# Side-chain preferences at a nanobody interface with a DNA mimic

The target was a dsDNA-mimic protein from Marinobacteraceae: MQVRFTAKPEHQEAWKTILNGLCEDFESGMAFQDRMLEHFGEEVDACLEELLESWGTEVFYVETWEQEGNRFLFEIPATSDWEDLVEDLKKLFLLCPVSDLVIEFIPDGDE

The starting binder was a nanobody of 113 residues: QVQLVESGGGLVQPGRSLRLSCAASGYILSNYYTAWYRQAPGKQRELVASIGRYGRIKYADSVKGRFTISRDNGKNTVYLQMNSLKPEDTAVYYCNVGFGLYWGQGTQVTVSS

Co-folded model of the target and the binder:
Amino acid sequence: MQVRFTAKPEHQEAWKTILNGLCEDFESGMAFQDRMLEHFGEEVDACLEELLESWGTEVFYVETWEQEGNRFLFEIPATSDWEDLVEDLKKLFLLCPVSDLVIEFIPDGDE
Amino acid sequence: QVQLVESGGGLVQPGRSLRLSCAASGYILSNYYTAWYRQAPGKQRELVASIGRYGRIKYADSVKGRFTISRDNGKNTVYLQMNSLKPEDTAVYYCNVGFGLYWGQGTQVTVSS
């Protein structure tokens, strides 16, 4: 799945740190929770904890990510239940908040 | 360095109770998502109960109403009270922190007549 959004300017470095941790370090949900709490507060962190409990940490394994200005794009694994996952992810990102949020299923290119 | 130590397991008769403890050192356990898992021989490890950073509690359907998870912030310990034990509850019980990051060594619970 591909996630795209516009971050507030003051959140650019936070998102770089978060996405690097999810991509290169692939740390536990604890490290991800701690970063999200630090930068976005308790409401975001509580939402994230519920998401991680429901879906596991592997839904946040970031394979690649890109940034242009305030726009962020990253790819995460897809599941057969991706429509339900998309709804849970939207709840999380809207609390940060981000704008221009798009989450879409990208077929793995077997066309 | 995080260490998790489970205790309180043993051999008991059906219908009896046990209280498991998960004590942590090197980390503040009481404010993080903590879960009890169990694994019976030849089976996959399964979630039994969990308690979140903000106190949200969940149970597997097979233990709901019989098991109670709790947390003592002063002792940095999470508990599993297991009542009305059945032979099907026989397993090694594991404490987990961080959605799979830190595991204890496990404590054996055997329910047999």

The site was a largely helical surface of the target. M30 and D34 lay on one side, and an acidic stretch containing E42, D45, E49, E50 and E53 lay on the other. Residues are numbered sequentially along each chain, without an antibody numbering scheme.

Nothing was tested at the bench, so all structures and changes in binding are computed predictions. Each design added one mutation to the parent, meaning the best design up to that point, and was compared with it.

## CDR3 and CDR1 around target M30

The first design, G98P, replaced a CDR3 glycine that only grazed target M30. Computed binding went down, and the starting nanobody remained the parent. The variant could not be placed reliably on the target. Proline restricts the backbone and lacks an amide hydrogen, either of which may have disturbed the loop.

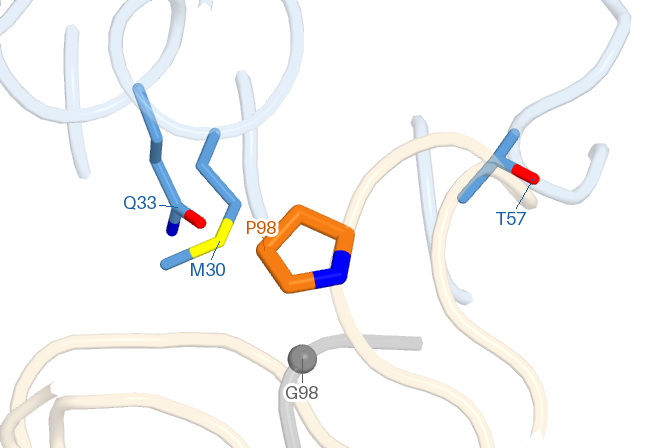
G98P near target M30, Q33 and T57, with the old side chain in gray, the new one in orange and target residues in blue. The close-ups each come from a single predicted structure, whose polar contacts are dashed; the description keeps to bonds found in a majority of the models.

Y32H changed a CDR1 tyrosine that lay against target M30 and D34 and hydrogen-bonded to D34. The mutation was predicted to impair binding and was not kept. No dependable pose emerged, so it was unclear what made histidine a poor substitute.

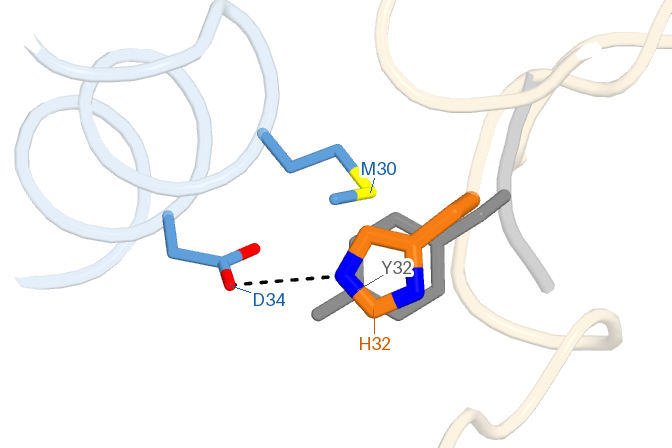
Y32H beside target M30 and D34.

In CDR3, Y102W enlarged an aromatic side chain that rested on target M30. Computed binding was essentially unchanged, and the parent stood. Tryptophan rested on the same methionine, suggesting that the larger ring found nothing more to use.

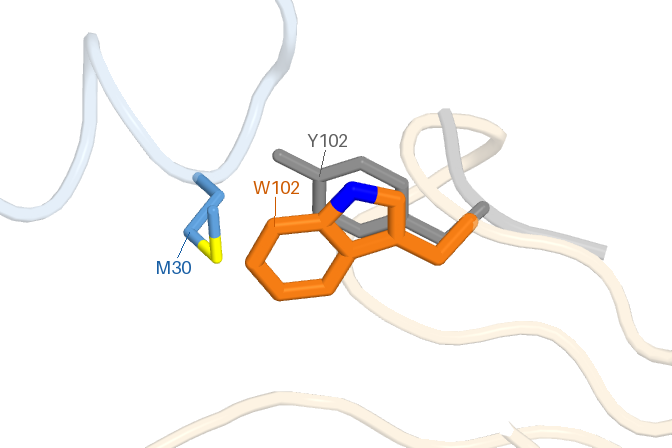
Y102W beside target M30.

## CDR2 and CDR1 along the acidic stretch

G52I put a branched, hydrophobic side chain on a CDR2 glycine that made marginal contact with target E49. This was computed to be unfavorable and was set aside. The binding geometry became uncertain, perhaps because isoleucine needed more room than the loop had against the helix.

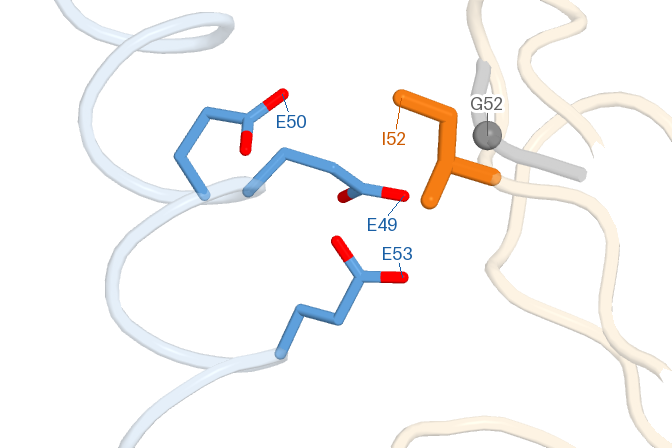
G52I near target E49, E50 and E53.

Binder Y33, in CDR1, lay across target E49 and E53, and Y33K exchanged its ring for a flexible, positively charged chain. Predicted binding fell, so the tyrosine stayed. No well-defined complex was obtained. Although lysine complemented the glutamates in charge, a broad, flat surface probably mattered more here.

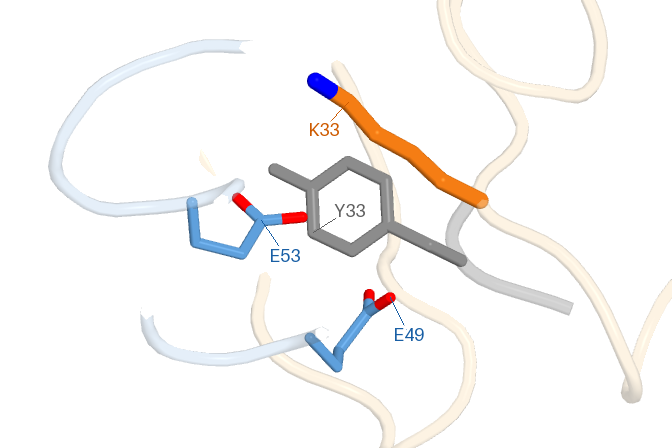
Y33K with target E49 and E53.

S50A removed the CDR2 hydroxyl through which binder S50 hydrogen-bonded to target E53. The computed effect was neutral, and the mutation was not adopted. Alanine only brushed E53, so the bond apparently contributed little, as can happen when water is able to take a hydroxyl's place.

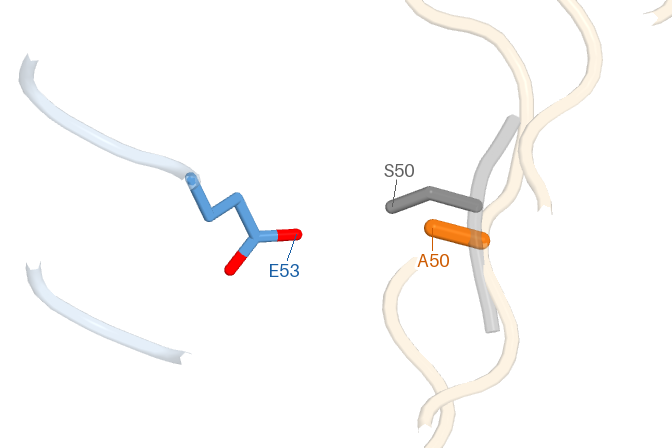
S50A next to target E53.

G52S returned to the binder glycine at the edge of target E49, this time with a small polar residue. It was predicted to impair binding, and glycine was retained. The pose was again unreliable. Since serine is much smaller than isoleucine, either space was very tight or the loop needed a backbone conformation that suits glycine.

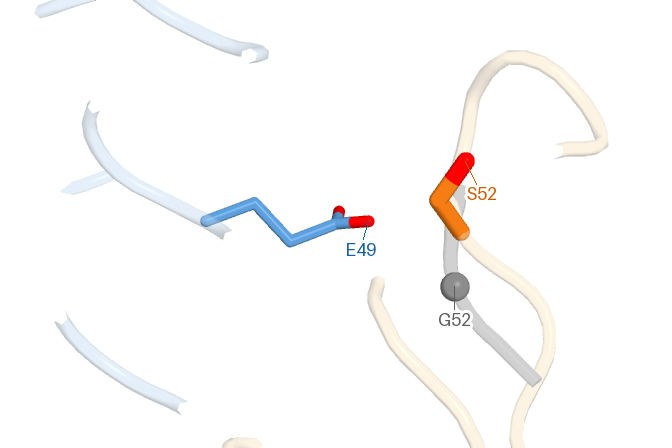
G52S next to target E49.

Binder R53, in CDR2, formed salt bridges with target D34 and D45 and a backbone hydrogen bond to E49. With R53F, computed binding went down and the parent was unchanged. The variant had no convincing placement. Phenylalanine cannot pair with carboxylates, so the likely cost was the loss of a charged link between the two sides of the site.

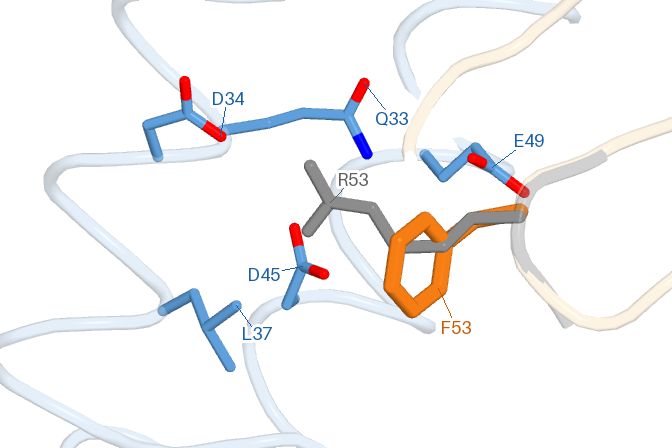
R53F overlaid on the parent's pose, with target Q33, D34, L37, D45 and E49.

## The base of CDR3 and the loops facing target D45 and E49

V97I added a methylene group to a CDR3 valine that was in slight contact with target M30. Predicted binding stayed about level, and valine was kept. Isoleucine made no persistent contact with the target. Elsewhere, binder Y32 lost its packing and hydrogen bond with target D34, and binder Y102 left M30. That these losses cost so little suggested that the contacts were dispensable.

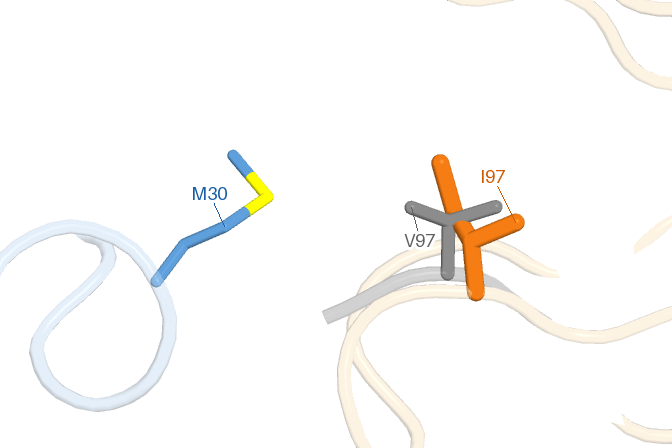
V97I near target M30.

G52N offered an amide side chain in place of the binder glycine that skimmed target E49. The change was computed to be unfavorable and was dropped. As with isoleucine and serine, no trustworthy pose was found. Asparagine often tolerates glycine-like backbone angles, so the result pointed tentatively to a lack of space.

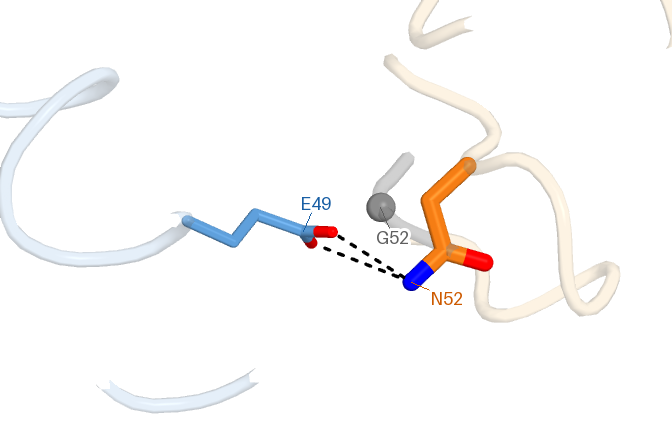
G52N next to target E49.

Y33W placed a larger aromatic group where the binder's tyrosine lay on target E49 and E53. It was predicted to improve binding, and this design became the parent. Tryptophan kept the packing on both glutamates and added a hydrogen bond to E53, presumably through its indole NH. A ring that both covered the side chains and donated to a carboxylate seemed to suit this surface better than tyrosine or lysine.

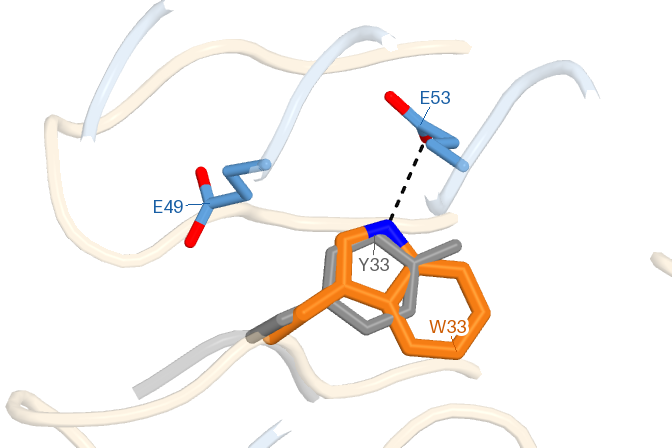
Y33W with target E49 and E53.

Y54R altered a CDR2 tyrosine that, in the new parent, contacted target D45 and A46 and hydrogen-bonded to D45. Computed binding dropped sharply, and the mutation was rejected. The complex could not be modelled with confidence. Arginine may have been unable to reproduce the ring's fit against the helix, and it would also have put another positive charge beside binder R53 and R56.

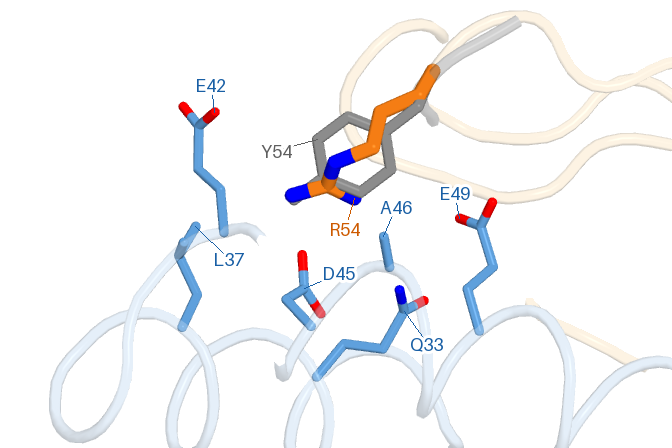
Y54R overlaid on the parent's pose, with target Q33, L37, E42, D45, A46 and E49.

## The loops around target S28 to D34

G98D introduced a carboxylate at the CDR3 glycine, which in this parent lightly touched target S28, G29 and M30. The mutation was computed to be strongly favorable and was carried forward with Y33W. Aspartate packed against S28 and M30 and hydrogen-bonded to S28 and to the backbone of G29 and M30. Binder F99 also gained contact with target Q33 and E49, and binder L101 reached target E27, while binder Y102 left M30.

Target G29 and M30 begin a helix, where backbone NH groups lack their usual partners and the helix dipole favors a negative charge. Aspartate probably capped this helix end, which proline could not have done. That would explain how an acidic residue suited an acidic target.

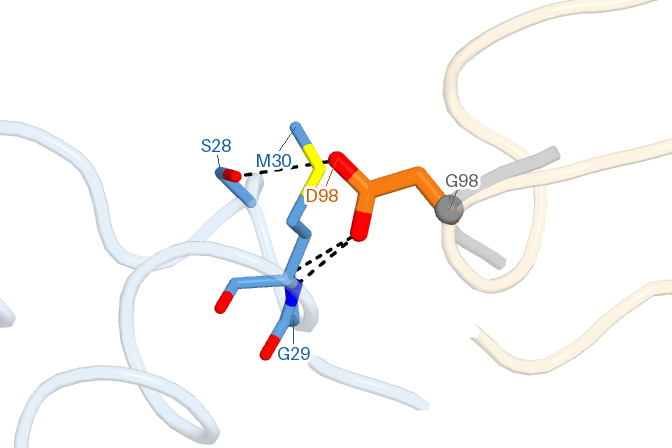
G98D with target S28, G29 and M30.

R53W substituted a bulky indole for the binder arginine that bridged target D34 and D45 and made a backbone hydrogen bond to E49. It was predicted to impair binding severely, so arginine remained. No credible pose was obtained. Both aromatic replacements had removed the positive charge, supporting the inference that the salt bridges anchored CDR2.

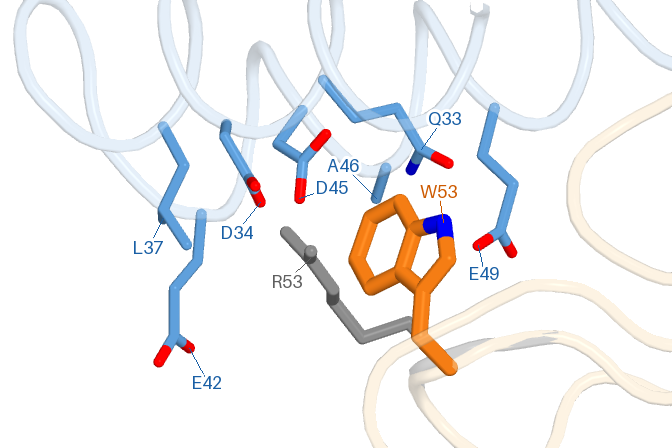
R53W overlaid on the parent's pose, with target Q33, D34, L37, E42, D45, A46 and E49.

Y32D shortened and charged the CDR1 residue that lay on target M30 and D34 and hydrogen-bonded to D34. Computed binding went up, and the mutation joined Y33W and G98D in the parent. Aspartate kept the contact with M30 but not with D34, and binder R53 now packed against target Q33. The contacts did not clearly explain the gain. One possibility was that aspartate helped to position the neighboring R53 through its negative charge, which histidine lacked.

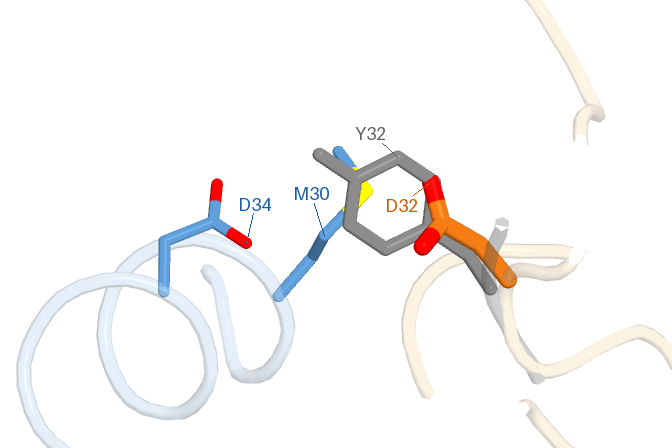
Y32D beside target M30 and D34.

F99R replaced a CDR3 phenylalanine that sat among target G29, Q33, E49, L52 and E53. The mutation was computed to be highly unfavorable and was discarded. The variant had no reliable pose. The ring had probably filled a partly nonpolar hollow between the helices, where a charged group would have been costly to bury despite the nearby glutamates.

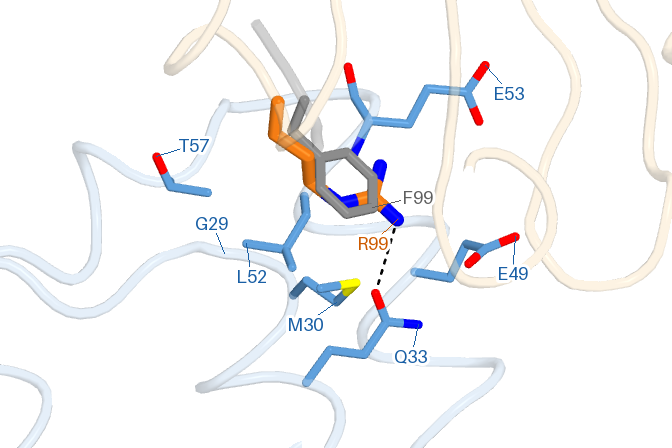
F99R among target G29, M30, Q33, E49, L52, E53 and T57.

## The resulting complex

The best design overall carried Y32D, Y33W and G98D: QVQLVESGGGLVQPGRSLRLSCAASGYILSNDWTAWYRQAPGKQRELVASIGRYGRIKYADSVKGRFTISRDNGKNTVYLQMNSLKPEDTAVYYCNVDFGLYWGQGTQVTVSS

Its computed binding was far better than that of the starting nanobody, and its interface was predicted with confidence.

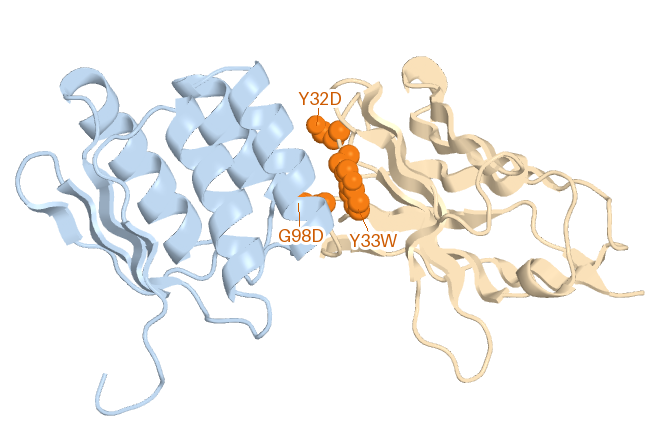
The whole final complex, with the target in pale blue, the binder in pale orange and the side chains that differ from the start as orange spheres.

## What the target wants from a binder

The predictions favored a small set of well-matched side chains. These were aspartate at binder position 98 to meet the helix end at target S28 to M30, and arginine at 53 to bridge target D34 and D45. Aromatic residues carried much of the rest: tryptophan at binder position 33 over target E49 and E53, tyrosine at 54 against D45 and A46, and phenylalanine at 99 beside L52. Binder position 52 did best as glycine, and aspartate was preferred at 32 for less certain reasons.

Binder positions 50, 97 and 102 tolerated the conservative changes tried. Binder Y27, R56, K58 and L101 also contacted the target in the final model, but their importance was untested.

The predictions argued against adding a side chain at binder position 52, placing proline at 98 or histidine at 32, and replacing R53 with an aromatic residue. They also argued against trading interface rings for positive charges simply because the target is acidic: Y33K, Y54R and F99R all lowered computed binding.